A binder at this site on an arthropod receptor protein-tyrosine kinase faces a mixed chemical problem. Aromatic and aliphatic side chains on helices and loops lie beside charged and polar groups, and covering the oily patches risks cutting their neighbours off from water. The binder here is a nanobody (VHH). All structures and binding effects below come from a model, and experiments might show something different.

Target sequence: MSRDIYRADYYRKGGRTMIPVKWMPPEAFLDGVFTTKTDVWSFGVLLWEVMTLGQLPYPGRGNTEVMQLVMDGGRLDSPSNCPAPVYGVMCQCWQRVPEERPTFATVLERLDYCLQVGTSACQPGGDSLRISC

Starting nanobody: QVQLVESGGGLVQAGGSLRLSCTASGRTDGSASTAWFRQAPGKERDRVSAISWSGSRTWYHDSVKGRFTISRDNAKNTVYLQMNSLKPEDTAVYYCAALGLDEDRGDYLKFYWGQGTQVTVSS

Here is the predicted structure of the unmutated complex.
């Protein structure tokens, strides 16, 4: 899978960043700032990959184009058949301000709740608001 | 491919000023985020200041805020660090670093580093 290839490259020696551009928040590619909150953003992209069953993020877009799109407030769309609360967690991971992003502990707690609700609330025909980040 | 050259270091008395320059050579048509780091003997290399890809955002470590000013001149491919009210604690080798696309793996960024310039602040 393409994610496994990026993990293999994550710890390459030299001055290369540990994560690829398409997994970076704006403060990482604009300012070179890498913190726990940058990891939370990258986890959101990973979660998106999981929910698409391994699609590459930002299909058809080059790395420079993605950086511009993200700087302008663009975000990945909700995957097909992704429960709205799960996409909501992704969107929280992609807050522009790093301090507004949840901690990993909070992300895991929210995902665990989503799995419980999704199991019990899996019914056809329910209206849900379109969530956009 | 991108090379960074620092200049402007030297010996200065406490309370004095220095202006460091970081000039990029090679292909620099894309904007690059640039930062100044410093490393005192026996210490880790610490970020001192940074200026964004576009030049519109700056950052300063608390220990230098109000005393140091980062700026860029895109016509000269040069980033400056104006250091005022220098203290002996500012003594270090100062490095500039630029963040840009990796020429070998364009899906990653790479930190490009200069060779460093010594700043010594005497009491």
């Amino acid at each position: 899978m393409s994610r496994d290839i990026y993990r293999a490259d994550y710890y390459r020696k030299g001055g290369r960043t540990m994560i690829p551009v398409k997994w970076m928040p704006p403060e990482a590619f604009l300012d070179g700032v890498f913190t726990t909150k940058t990891d939370v953003w990258s986890f959101g992209v990973l979660l998106w990959e999981v929910m698409t069953l391994g699609q590459l993020p930002y299909p058809g877009r080059g790395n420079t184009e993605v950086m511009q799109l993200v700087m302008d407030g663009g975000r990945l769309d909700s995957p097909s058949n992704c429960p709205a609360p799960v996409y909501g967690v992704m969107c929280q991971c992609w807050q522009r301000v790093p301090e507004e992003r949840p901690t990993f502990a909070t992300v895991l707690e929210r995902l665990d709740y989503c799995l419980q609700v999704g199991t019990s609330a899996c019914q056809p025909g329910g209206d849900s608001l379109r969530i956009s980040c | 491919q991108v090379q960074l050259v620092e200049s402007g270091g030297g010996l200065v008395q406490a309370g004095g000023s220095l202006r460091l320059s970081c000039t990029a050579s090679g292909r620099t048509d894309g904007s690059a985020s640039t930062a100044w780091f410093r490393q005192a003997p026996g210490k880790e290399r610490d970020r001192v200041s940074a200026i964004s890809w576009s030049g519109s955002r700056t950052w300063y470590h608390d220990s230098v805020k109000g005393r140091f000013t980062i700026s860029r001149d895109n016509a000269k491919n040069t980033v400056y660090l104006q250091m005022n009210s220098l203290k002996p604690e500012d003594t270090a080798v100062y490095y500039c670093a630029a963040l840009g696309l990796d020429e070998d793996r364009g899906d990653y960024l790479k930190f490009y580093w200069g060779q460093g310039t010594q700043v010594t602040v005497s009491s």

Numbering is sequential along each chain, with no antibody scheme applied. Every substitution is in the nanobody, and each candidate is compared with its parent, the best design so far.

What happens when CDR3 takes D107F and L109I?

Result: Predicted affinity is far lower, and the candidate has no reliable pose. In the parent, Asp107 and Leu109 form backbone hydrogen bonds with target Val21 and Thr17, respectively, and Leu109 nestles against target Thr17, Val21, Met24 and Phe29. The new ring or the altered branching could disturb this fit.

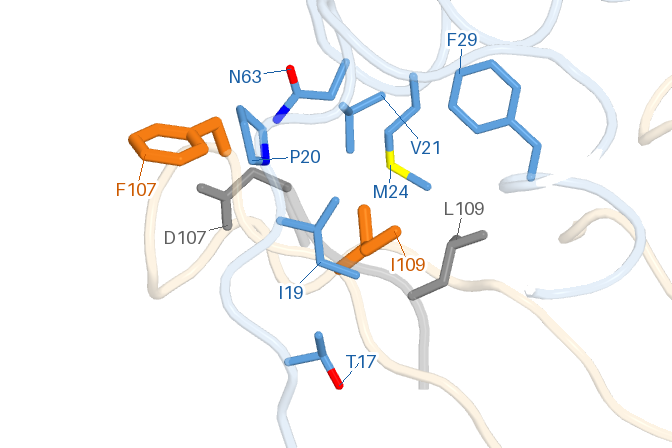
D107F and L109I near target Thr17, Val21, Met24 and Phe29, with old side chains gray, new ones orange and target residues blue. Dashes in these pictures mark polar contacts in a single prediction; the text goes by what most predictions agree on, which may be fewer bonds.

How do R105Q and G106Y in CDR3 fare?

Result: The pair underperforms in silico. The parent's Arg105 only grazes target Arg16, while the Gly106 backbone hydrogen-bonds to target Asn63. A bulky tyrosine may distort the loop, although the candidate's placement is too uncertain to tell.

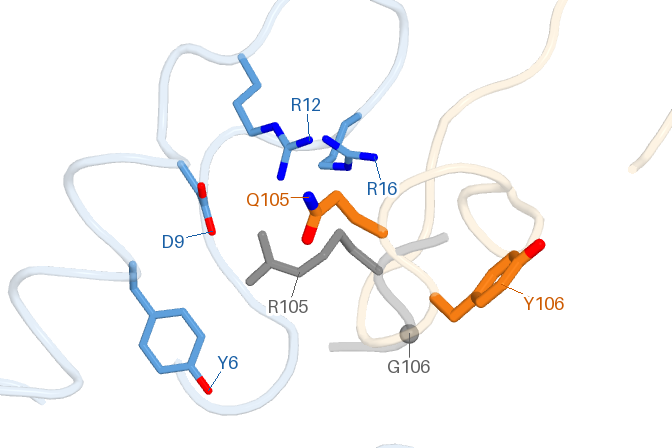
R105Q and G106Y, overlaid on the parent's pose, near target Arg12 and Arg16.

What follows from S33D in CDR1 with Y108A in CDR3?

Result: They are predicted to impair binding severely, and no dependable pose emerges. Alanine removes a ring that rests on target Arg16, Ile19 and Pro20. Binder Ser33 brushes target Leu30 and Asp31, so an aspartate there may also bring charge repulsion.

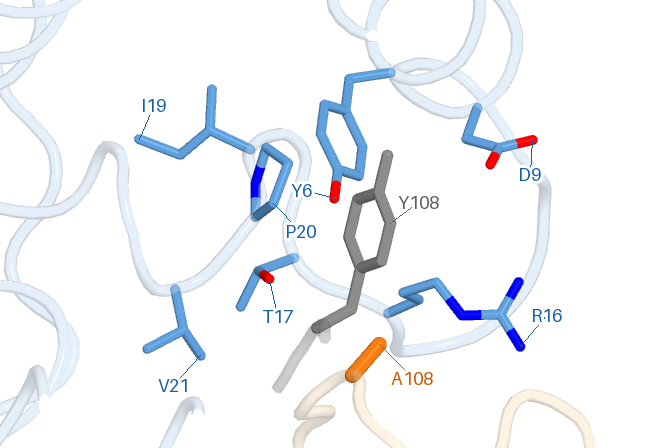
Y108A, overlaid on the parent's pose, near target Arg16, Ile19 and Pro20.

How does S52N in CDR2 combine with D102R and R105Y in CDR3?

Result: This candidate greatly underperforms in silico and cannot be placed with confidence. Binder Ser52 and Arg105 make only marginal contact, but Asp102 forms a salt bridge with target Arg16. Reversing that charge plausibly turns attraction into repulsion, though its effect is not isolated.

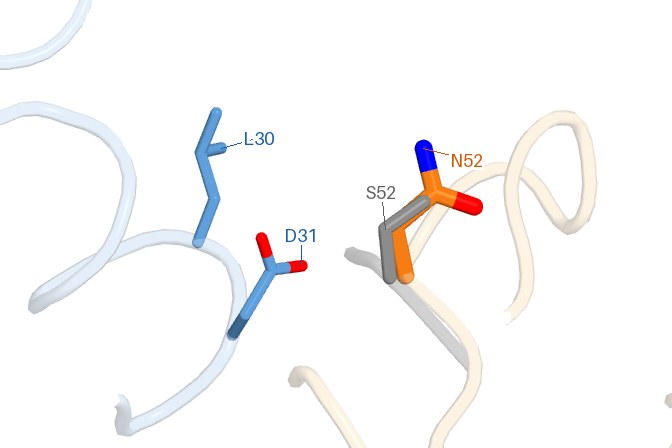
S52N, overlaid on the parent's pose, beside target Leu30 and Asp31.

What does F111L in CDR3 do alone?

Result: Predicted affinity is about the same, and the parent stays. Leucine keeps the backbone hydrogen bond with target Gly15 and trades packing on that glycine for target Tyr6 and Tyr11. A bond between backbones needs no particular side chain, which may explain the tolerance.

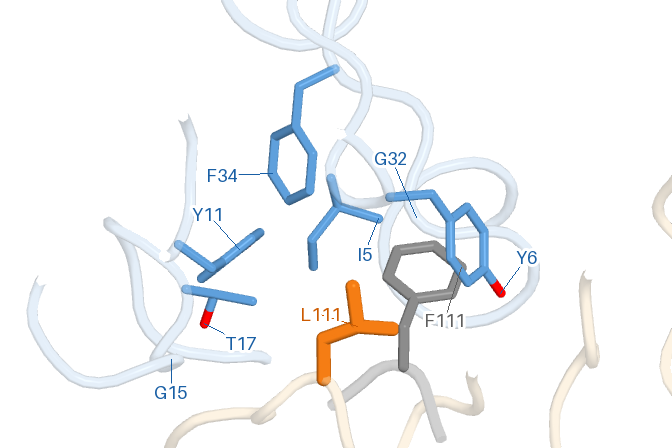
F111L among target Tyr6, Tyr11 and Gly15.

What is the effect of G106D, Y108V and F111W, all in CDR3?

Result: The candidate far outperforms its parent in silico and replaces it. Asp106 and Trp111 retain the backbone hydrogen bonds to target Asn63 and Gly15, while Val108 makes only light contact where tyrosine packed. The pose shifts: binder Ala32 meets target Phe29, binder Ser33 hydrogen-bonds to that residue's backbone, and binder Ala50 reaches target Leu30. This wider engagement of CDR1 and CDR2 may explain the gain, which cannot be assigned to one substitution.

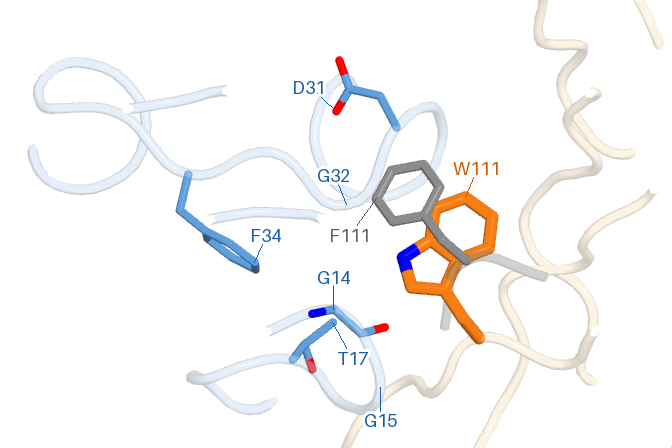
F111W near target Gly14, Gly15 and Thr17.

How does S31I in CDR1 compare?

Result: Predicted affinity is higher, and Ile31 is carried forward. Neither serine nor isoleucine touches the target consistently here, so the contacts leave the improvement unexplained.

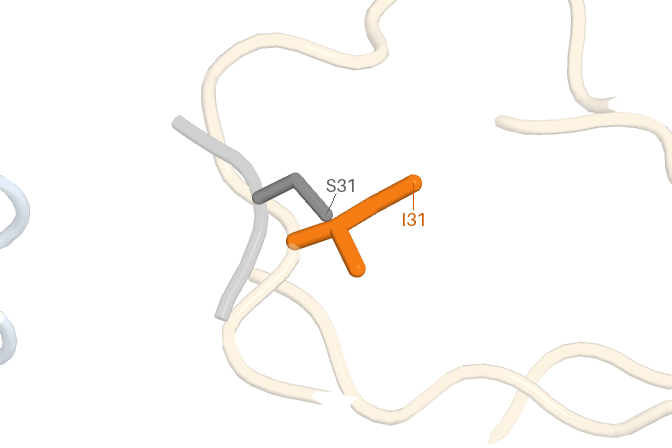
S31I, with no target residue near enough to draw.

What does A32M, next along CDR1, do?

Result: It is predicted to impair binding greatly. The parent's Ala32 now lies against target Met67, and methionine does the same. The longer side chain finds no additional partner and may crowd a spot that suits a methyl group.

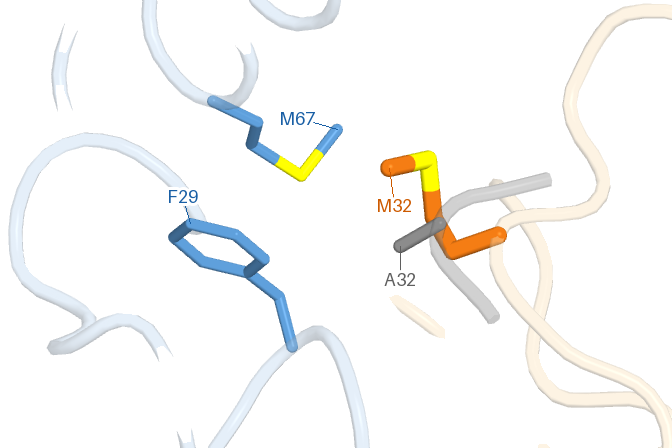
A32M beside target Phe29 and Met67.

What comes of W53K in CDR2 with D106N in CDR3?

Result: The candidate roughly matches the parent in silico and is not kept. Lys53 loses tryptophan's glancing contact with target Gln68. Asn106 preserves the backbone hydrogen bond to target Asn63, against which binder Leu101 now also rests. Neither the ring at 53 nor the charge at 106 appears essential.

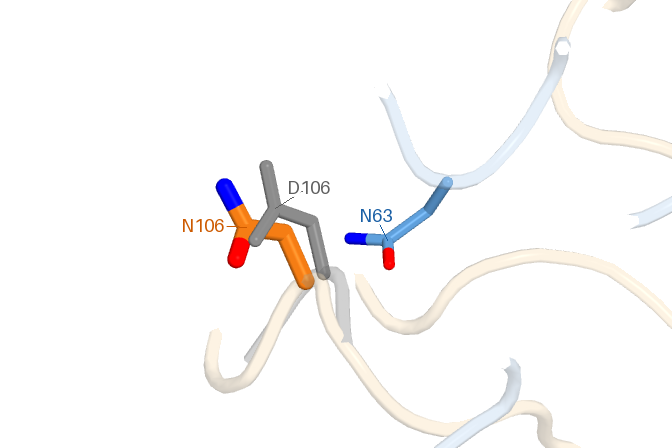
D106N beside target Asn63.

How do S33W, A50I and L101M, one in each CDR, perform together?

Result: Predicted affinity is much lower. Trp33 gives up serine's hydrogen bonds to the backbone of target Phe29 and Leu30, and lies against target Leu30 and Met71. Ile50 stays on target Leu30, and Met101 extends from target Met67 to Asn63 and Thr64. As the pose shifts, binder Arg57 gains target Asp72, but binder Arg47, Asp102 and Asp107 lose their packing on target Asp31, Arg16 and Pro20, respectively. The added bulk may push the nanobody out of a better fit.

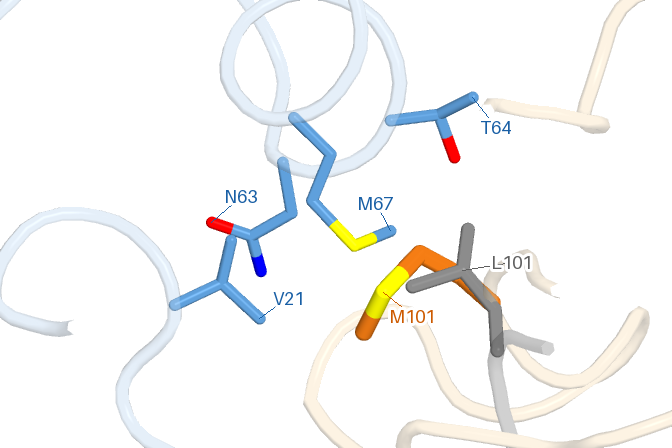
L101M near target Asn63, Thr64 and Met67.

What happens with A32L in CDR1?

Result: It underperforms by a wide margin in silico, with no trustworthy pose. Since leucine and methionine are both hydrophobic and both fall far short of alanine, limited room beside target Met67 is the likely cause.

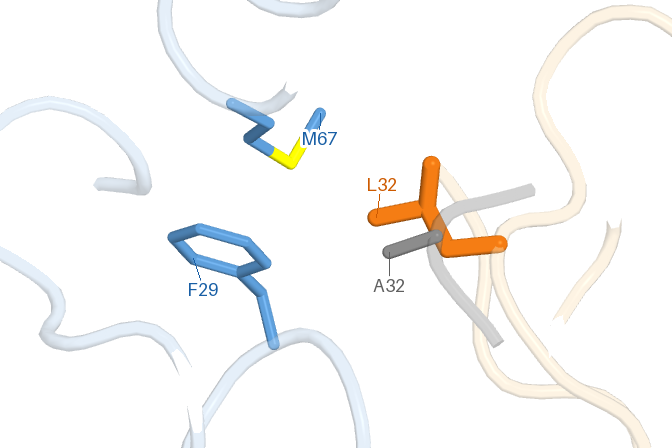
A32L beside target Phe29 and Met67.

How does G30L in CDR1 fare with L99E and L101Y in CDR3?

Result: The trio is predicted to impair binding sharply, and its pose is unresolved. The parent's Gly30 skims target Thr64 and Met67, while its Leu99 and Leu101 cover target Phe29 and Met67. Burying a carboxylate against phenylalanine would be costly, though the two enlargements may contribute too.

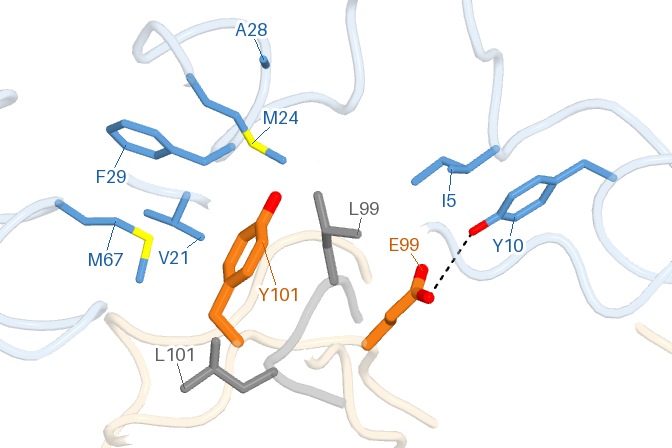
L99E and L101Y near target Met24, Phe29 and Met67.

What do W53H and R57M do in CDR2?

Result: They are predicted to improve binding, and both join the parent. His53 has no stable contact, where tryptophan brushed target Gln68. Arg57 hydrogen-bonds to the backbone of target Met71 but sits against the like-charged target Arg96; Met57 instead contacts target Pro26, Leu30, Met71 and Arg96. Exchanging repulsion for nonpolar packing plausibly helps, even though binder Arg47 loses its salt bridge with target Asp31.

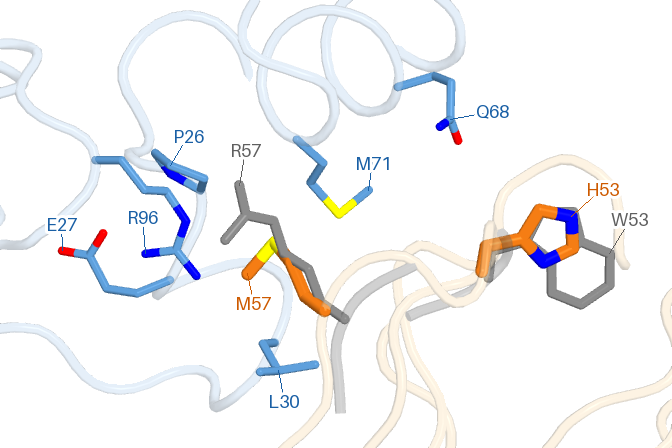
W53H and R57M near target Pro26, Leu30, Gln68, Met71 and Arg96.

What follows from S52R in CDR2 with D102F in CDR3?

Result: Predicted affinity is far lower, and the model settles on no clear pose. Phenylalanine cannot keep Asp102's salt bridge with target Arg16, and arginine puts a long, charged group where Ser52 lightly meets target Leu30 and Met71. Either could be responsible.

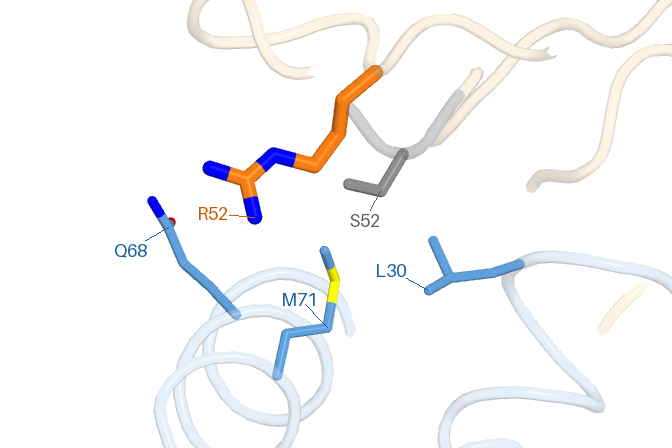
S52R near target Leu30, Gln68 and Met71.

How does D106S in CDR3 compare?

Result: Predicted binding is essentially unchanged, so Asp106 stays. Serine makes the same backbone hydrogen bond to target Asn63 as glycine, aspartate and asparagine, suggesting that the main chain does the work here.

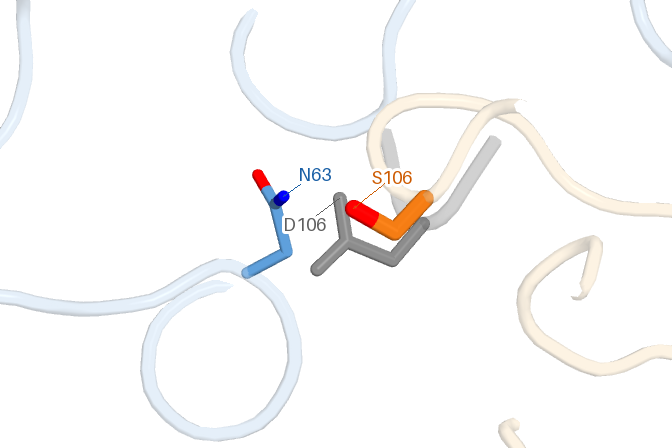
D106S beside target Asn63.

What is the effect of S54T in CDR2 with L99W in CDR3?

Result: The candidate underperforms in silico. Thr54 keeps a faint contact with target Gln68 but not Asp72. Trp99 still covers target Phe29, adds target Thr17 and Gly32, and hydrogen-bonds to the backbone of target Ala28. Binder Arg47 regains its salt bridge, yet binder Asp102 and Leu109 lose packing on target Arg16 and Thr17. The large ring may win its contacts at the expense of the rest of CDR3.

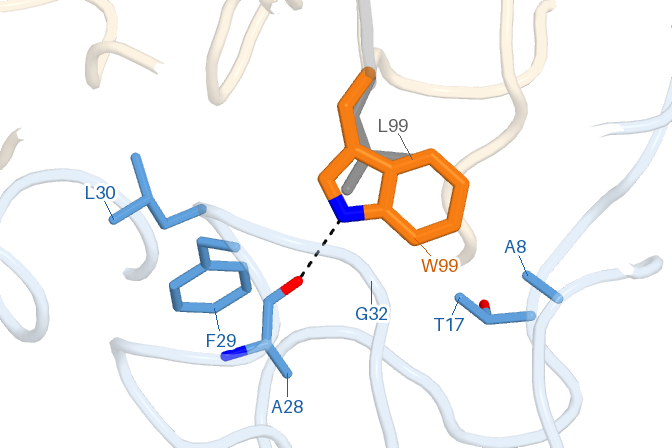
L99W among target Thr17, Ala28, Phe29 and Gly32.

What comes of S33A in CDR1 with W111Y in CDR3?

Result: Predicted affinity is higher, and both are kept. Ala33 loses serine's hydrogen bond to the backbone of target Phe29 and only grazes target Leu30 and Met71. Trp111 rests on target Tyr10 and pairs its backbone with target Gly15, whereas Tyr111 lies against target Tyr11 and Leu30 and hydrogen-bonds to the latter's backbone. The pose shifts, bringing binder Asp29, Ile31 and Ala32 onto target Gln68, while binder Arg47 and Met57 lose some contacts. The gain may reflect this overall reseating.

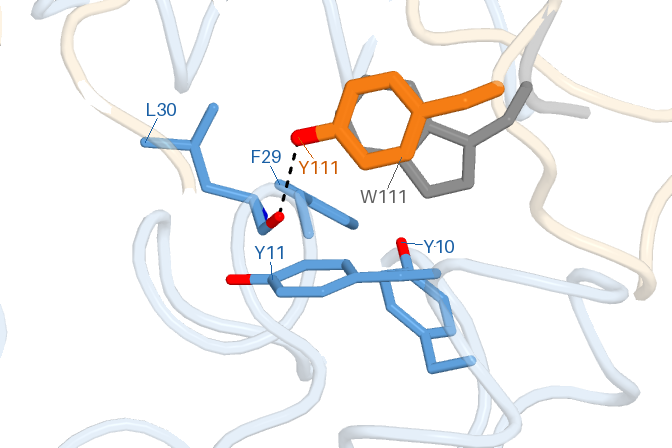
W111Y, with the parent overlaid on the new pose, near target Tyr10, Tyr11, Phe29 and Leu30.

This candidate is the best overall. It carries S31I, S33A, W53H, R57M, G106D, Y108V and F111Y, has a confidently modelled interface, and far outperforms the starting nanobody in silico.

Final nanobody: QVQLVESGGGLVQAGGSLRLSCTASGRTDGIAATAWFRQAPGKERDRVSAISHSGSMTWYHDSVKGRFTISRDNAKNTVYLQMNSLKPEDTAVYYCAALGLDEDRDDVLKYYWGQGTQVTVSS

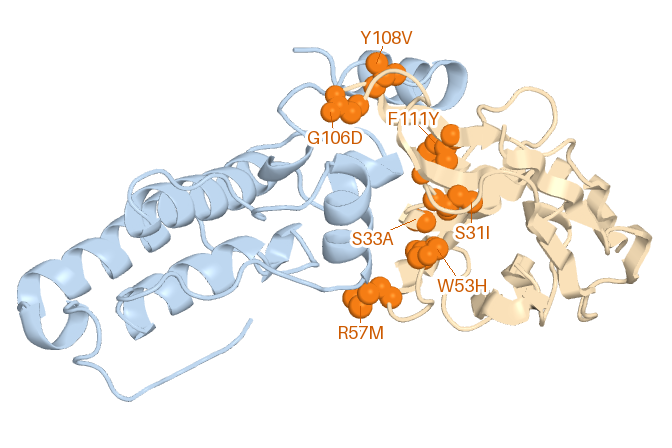
The final complex, with the target pale blue, the nanobody pale orange and side chains that differ from the start as orange spheres.

For this target, the predictions favor a hydrophobic centre of moderately sized side chains. Binder Leu99, Leu101 and Leu109 together cover target Phe29, Leu30 and Met67, while binder Ala50 and Trp59 add packing on target Leu30. Binder position 111 suits tyrosine, which both packs and hydrogen-bonds, and position 57 suits a neutral, flexible side chain beside target Arg96. Isoleucine is preferred to serine at 31, for unclear reasons.

Around that centre, the models favor polar anchors: CDR3 backbone hydrogen bonds to target Gly15, Thr17 and Asn63, CDR1 backbone bonds to target Gln68, and CDR2 serines at target Asp72. Target Arg16 pairs with a binder aspartate, Asp102 in earlier poses and Asp107 in the final one, and target Asp31 with binder Arg47. Binder position 106 accepts several small polar residues.

The clearest thing to avoid is enlarging binder Ala32. With less certainty, because the substitutions come in groups, the predictions also disfavor losing the CDR3 aspartates at 102 and 107, adding charge or bulk at 33, 52 or 99, and placing large rings at 101 or 106.